Scientist: The starting design is a nanobody against a bacterial VapC family toxin, with each chain numbered sequentially.

Target: MYLLDTHTLLWYLEENAQLSPKVKKLIEHRICFVHIASFWEIAIKVSIGKLALTYTIDQMIAQLRKEAITILPISEKAIEVVKTLPLHHRDPFDRLLIAEAITQNYILLSIDIQIDPYPVQRIW

Starting nanobody: DVQLVESGGGLVQPGGSLRLSCAASGRTFSTKTMGWFRQAPGKEREFVVAIGAGGTTVDAVSLEGRFTISRDNAKNTVYLQINSLRPEDTAVYYCASSKSRFLSGPQYPDRWAYWGQGTLVTVSS

How does it sit?

Colleague: All the structures and binding effects here are computed, not measured. The binder's CDR3 makes most of the contacts. Its Phe102 lies against target Leu13, Glu14, Tyr55, Gln59 and Gln63, while Ser100 and Ser104 hydrogen-bond to target Leu13 and Glu14, respectively. The backbones of binder Leu103 and Gly105 pair with a target loop at Thr54 and Ala52. Binder Thr33 in CDR1, Thr56 and Val58 in CDR2, and Pro106 in CDR3 gather around that same Thr54.

Scientist: Does Val58→Trp + Ser100→Asn + Phe102→Tyr hurt binding?

Colleague: Yes, predicted binding falls sharply. Trp58 still touches target Thr54, Asn100 adds a hydrogen bond to target Glu15, and Tyr102 adds one to target Gln63. But the ring leaves target Gln59, and binder Thr56 and Pro106 lose target Thr54. The new bonds apparently don't repay the lost packing, though no single mutation can be blamed.

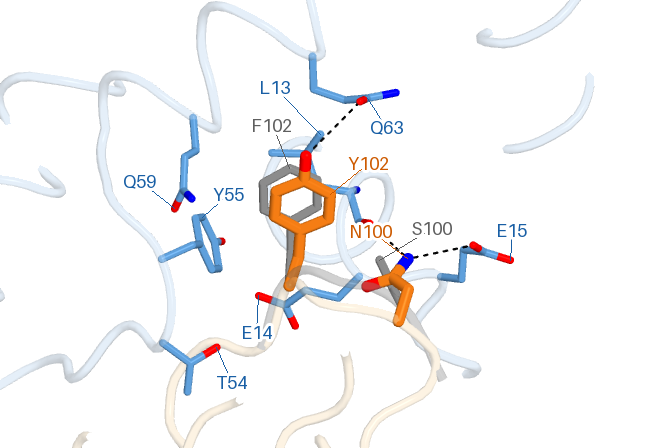
Phe102→Tyr and Ser100→Asn near target Leu13, Glu14, Glu15 and Gln63, with old side chains gray, new ones orange and target residues blue. These views use one predicted model apiece and draw its polar contacts as dashes; only those that persist from model to model count as bonds in the text.

Scientist: What happens to affinity with Phe102→Ile alone?

Colleague: Predicted affinity falls steeply, and the candidate has no reliable placement on the target. Phenylalanine bridged the target's Leu13 and Glu14 to its Tyr55, Gln59 and Gln63. Isoleucine is hydrophobic too, but shorter and branched, so the site probably needs the ring's shape and reach.

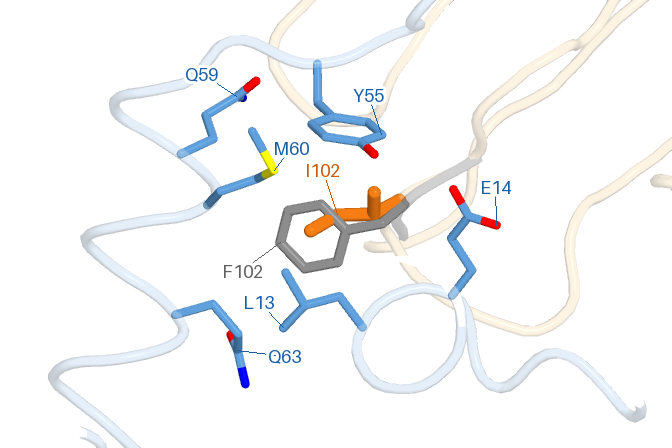
Phe102→Ile beside target Leu13, Glu14, Tyr55, Gln59 and Gln63.

Scientist: True or false: Thr56→Val + Val58→Ala + Leu103→Asn binds less tightly than the running best.

Colleague: True, far less tightly in the prediction. All three binder positions met target Thr54, the first two by packing and the third through its backbone. The new arrangement is too uncertain to show which change matters.

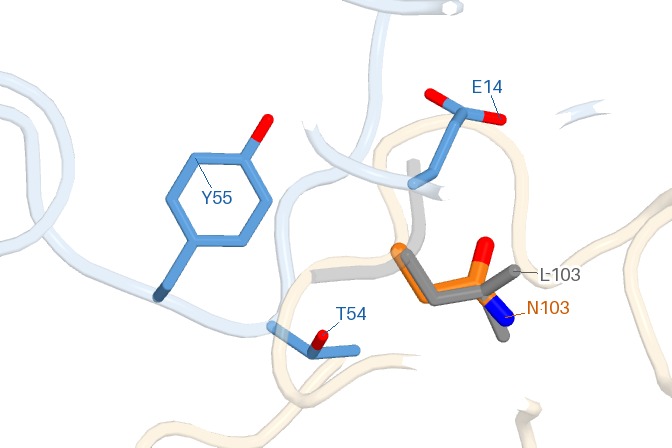
Leu103→Asn near target Glu14, Thr54 and Tyr55.

Scientist: Can I order Ser100→Tyr + Leu103→Val + Pro106→Tyr without worrying about losing binding?

Colleague: No, expect a large drop, with no dependable bound structure. Ser100 fitted against target Leu13, Glu14 and Glu15, Leu103 bonded to target Thr54, and Pro106 rested on target Ala52 and Thr54. Two bulky rings may crowd CDR3, but their effects can't be separated from the valine's.

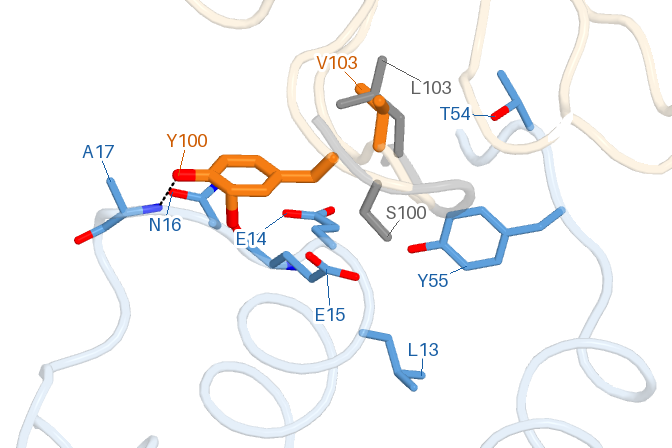
Ser100→Tyr and Leu103→Val near target Leu13, Glu14, Glu15 and Thr54.

Scientist: Before I put Leu103→Val alone on the order sheet, does it hurt binding?

Colleague: No, it's predicted to help, and it becomes the running best. Val103 keeps both backbone hydrogen bonds to target Thr54 and now packs against it too, while binder Val58 gains target Ala52. Valine favors an extended backbone, which may suit this pairing. That also points to the tyrosines as the previous candidate's trouble.

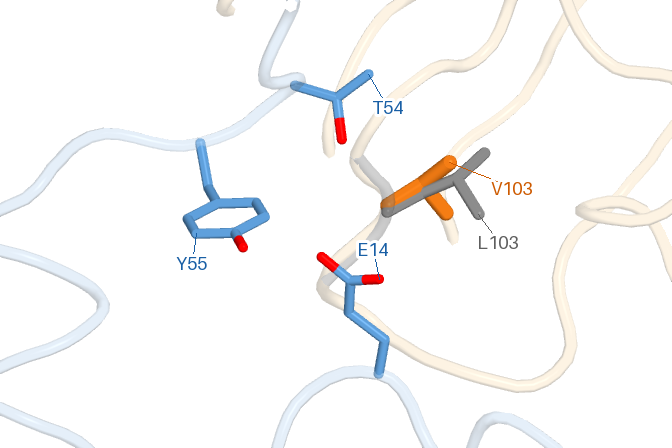
Leu103→Val beside target Glu14, Thr54 and Tyr55.

Scientist: Tell me if Val58→Trp + Val103→Arg compromises binding.

Colleague: Yes, badly, by prediction, and the complex becomes uncertain. Both valines sat against target Thr54, with Val58 also on target Ala52. Much larger side chains may not fit there, though either mutation could be responsible.

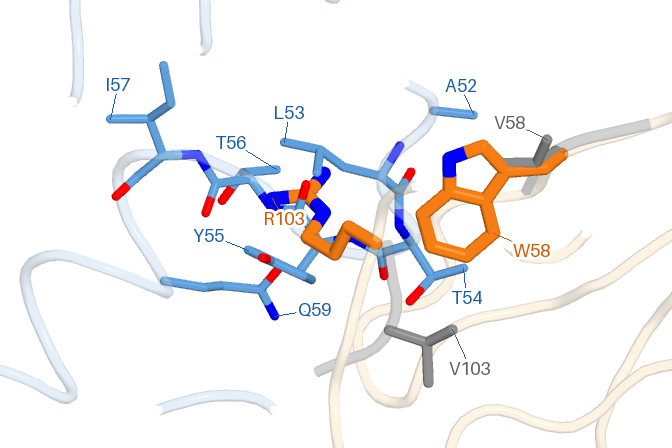
Val103→Arg and Val58→Trp laid onto the earlier design's bound position, near target Ala52, Leu53, Thr54 and Tyr55.

Scientist: Does Val58→Gln + Phe102→Gly hurt?

Colleague: Yes, modelled binding weakens. Gln58 trades target Thr54 for packing and a backbone hydrogen bond at target Leu53. Gly102 only grazes target Glu14, Thr54 and Tyr55. The missing ring is the likelier cost, although it isn't isolated here.

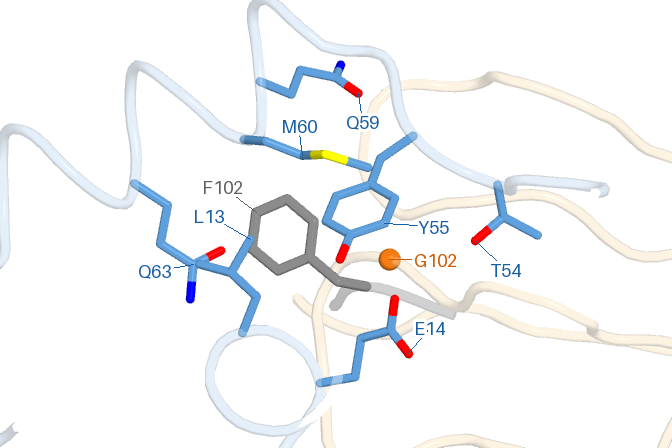
Phe102→Gly amid target Leu13, Glu14, Tyr55, Gln59 and Gln63.

Scientist: What happens to affinity with Ala53→Tyr + Gly105→Gln?

Colleague: Predicted affinity rises, and both mutations join the running best. Binder Ala53 had no stable contact, and Tyr53 just brushes target Gln59. Gln105 keeps glycine's backbone bond to target Ala52, while its side chain lies on target Leu51 and hydrogen-bonds to the backbone of target Lys50 and Ala52. An amide suits exposed backbone, so glutamine plausibly contributes more, but the two arrive together.

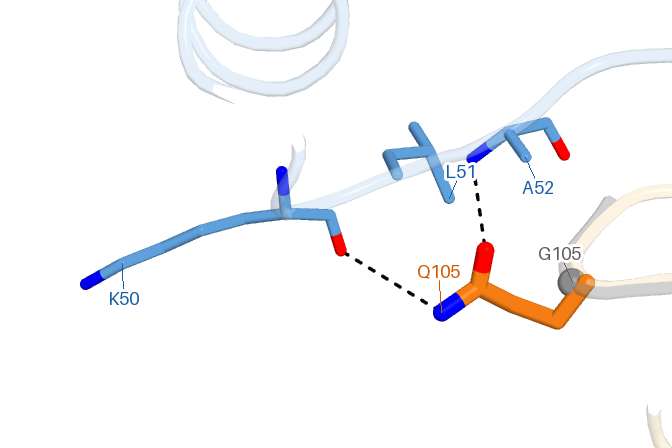
Gly105→Gln beside target Lys50, Leu51 and Ala52.

Scientist: True or false: Ser104→Asp binds less tightly than the running best.

Colleague: True, and the computed loss is large. Ser104 hydrogen-bonded to target Glu14 through both its backbone and its hydroxyl. Asp104 loses those bonds and puts a negative charge beside that glutamate, and binder Phe102 loses Glu14 as well. Repulsion and the missing bonds probably outweigh its new contact with target Leu51.

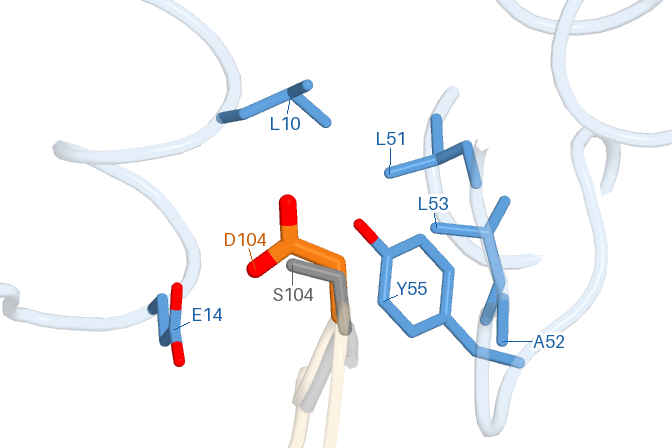
Ser104→Asp near target Glu14, Leu51 and Tyr55.

Scientist: Can I order Thr33→Val + Gly54→Ser + Thr56→Val without losing binding?

Colleague: Yes, predicted binding improves, so all three carry forward. Binder Ser54 hydrogen-bonds to target Gln59, which glycine hardly reached. Val33 and Val56 keep the threonines' packing on target Thr54, although position 33 gives up its hydrogen bond. Binder Val58 also loses Thr54, and Ser100 loses a bond to target Glu14's backbone. The contacts are mixed and don't single out a cause.

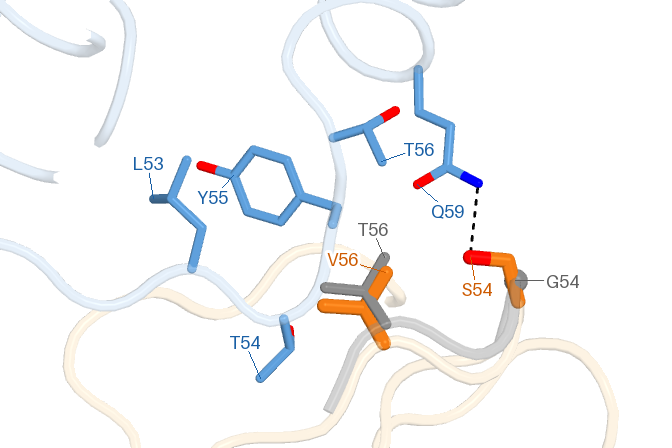
Thr56→Val and Gly54→Ser near target Thr54, Tyr55 and Gln59.

Scientist: Before I order Ser100→Gly + Phe102→Tyr + Pro106→Glu, does it hurt binding?

Colleague: Yes, predicted binding suffers greatly, and no trustworthy complex emerges. Ser100 lay against target Glu14 and Glu15, Phe102 filled its patch, and Pro106 covered target Ala52 and Thr54. Adding glycine and removing proline could loosen CDR3. Tyr102 has now appeared in two weaker candidates, but never alone.

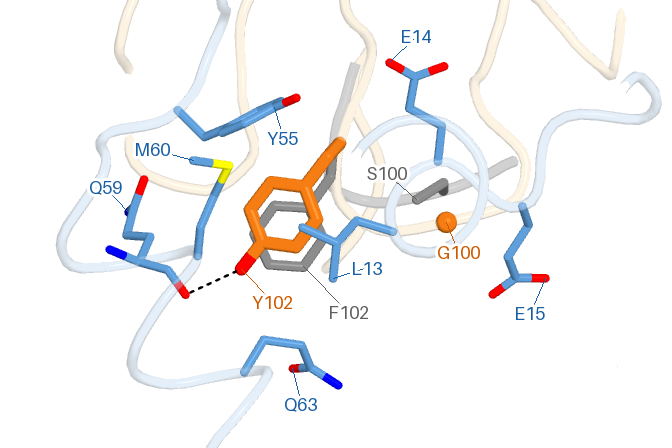
Phe102→Tyr and Ser100→Gly near target Leu13, Glu14, Glu15, Tyr55 and Gln63.

Scientist: Tell me if Pro106→Ile compromises binding.

Colleague: Yes, severely, in the prediction. Ile106 keeps target Thr54 but loses target Ala52, as does binder Val58. Val103 loses its backbone pairing with target Thr54, and Gln105 its bond to target Lys50. Such widespread losses suggest that proline's rigid ring holds CDR3 in shape for its neighbors.

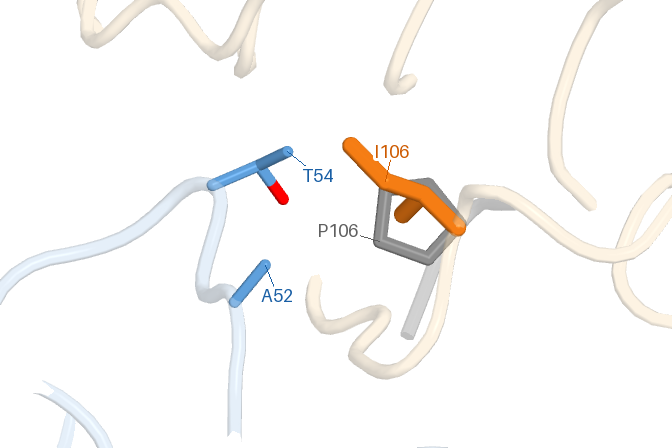
Pro106→Ile beside target Ala52 and Thr54.

Scientist: Does Tyr53→Lys + Phe102→Met hurt?

Colleague: Yes, expected binding drops. Binder Tyr53 packs on target Gln59 in the running best, whereas lysine only skims it. Met102 keeps target Leu13, Glu14 and Tyr55 and reaches target Met60, but gives up target Gln59 and Gln63. A flexible chain may cover this patch less well than a ring, though lysine could share the cost.

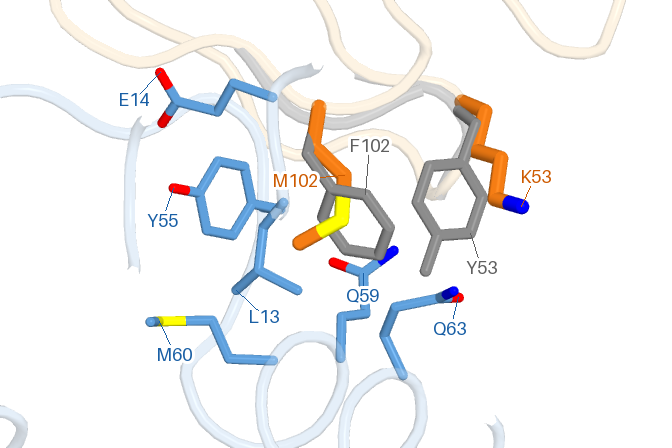
Phe102→Met and Tyr53→Lys near target Leu13, Tyr55, Gln59, Met60 and Gln63.

Scientist: What happens to affinity with Tyr53→Val?

Colleague: Predicted affinity holds steady, and the running best keeps tyrosine. Binder Val53 has no lasting target contact, while Val58 regains target Thr54 and Arg101 is no longer near the like charge of target Lys66. Those shifts may compensate, or the tyrosine may add little, which would point to Gln105 for the earlier gain.

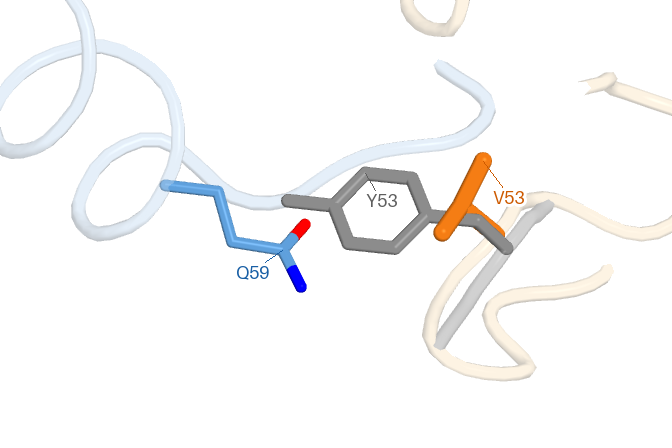
Tyr53→Val near target Gln59.

Scientist: True or false: Val56→Ala + Gln105→Trp binds less tightly than the running best.

Colleague: True, it's predicted to bind far less tightly. Binder Ala56 scarcely reaches target Thr54, and Val58 loses target Ala52. Trp105 covers target Lys50, Leu51 and Ala52 and keeps the backbone pairing, but lacks glutamine's side-chain hydrogen bonds. Bulk may be a poor substitute for those bonds, though the shorter alanine could matter too.

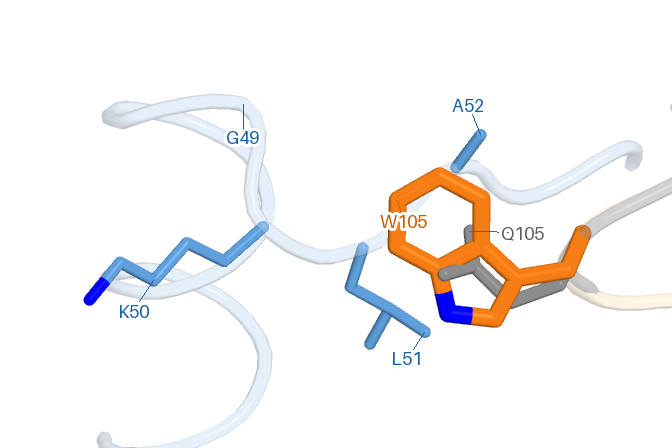
Gln105→Trp against target Lys50, Leu51 and Ala52.

Scientist: Can I order Ser100→Thr without losing binding?

Colleague: Yes, predicted binding is about the same, so serine stays. Thr100 still touches target Glu15 and replaces packing on target Glu14 with a hydrogen bond to its backbone. The two small, hydroxyl-bearing side chains seem interchangeable here.

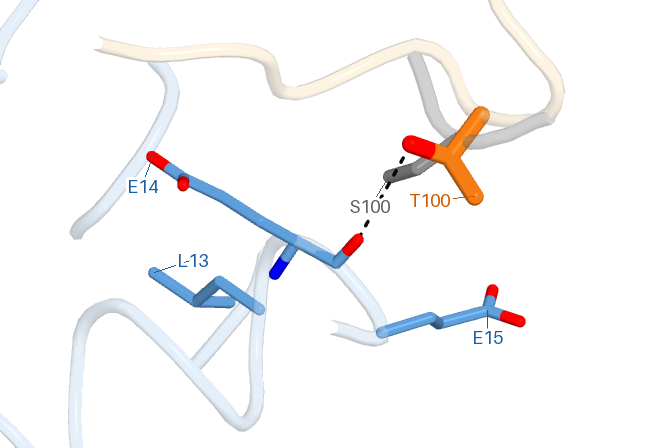
Ser100→Thr beside target Leu13, Glu14 and Glu15.

Scientist: Which design is best overall?

Colleague: The one carrying Thr33→Val + Ala53→Tyr + Gly54→Ser + Thr56→Val + Leu103→Val + Gly105→Gln. It's predicted to bind far better than the start, with a confidently modelled interface.

Final nanobody: DVQLVESGGGLVQPGGSLRLSCAASGRTFSTKVMGWFRQAPGKEREFVVAIGYSGVTVDAVSLEGRFTISRDNAKNTVYLQINSLRPEDTAVYYCASSKSRFVSQPQYPDRWAYWGQGTLVTVSS

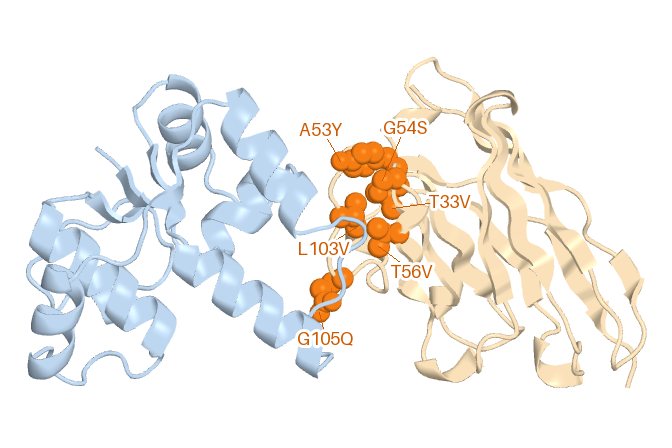
The whole final complex, with the target pale blue, the binder pale orange and side chains that differ from the start as orange spheres.

Scientist: So what does this target want from a binder?

Colleague: The predictions favor a CDR3 that grips two neighboring sites. At one, binder Phe102 spans target Leu13, Glu14, Tyr55, Gln59 and Gln63, with Ser104 donating hydrogen bonds to Glu14 and a small serine or threonine at 100. At the other, the target loop from Lys50 to Thr54, binder Val103 and Gln105 pair with the backbone, glutamine's amide adds bonds, and Pro106 appears to hold the shape.

Around that loop, the predictions favor compact valines at binder 33, 56 and 58, with Ser54 reaching target Gln59, although these were only varied in combinations. Binder position 53 takes tyrosine or valine about equally.

Avoid a negative charge at binder 104 and replacing Phe102 or Pro106. Be wary of large side chains at 58, 100 and 103, or tryptophan at 105, which appeared only in combinations predicted to bind more weakly.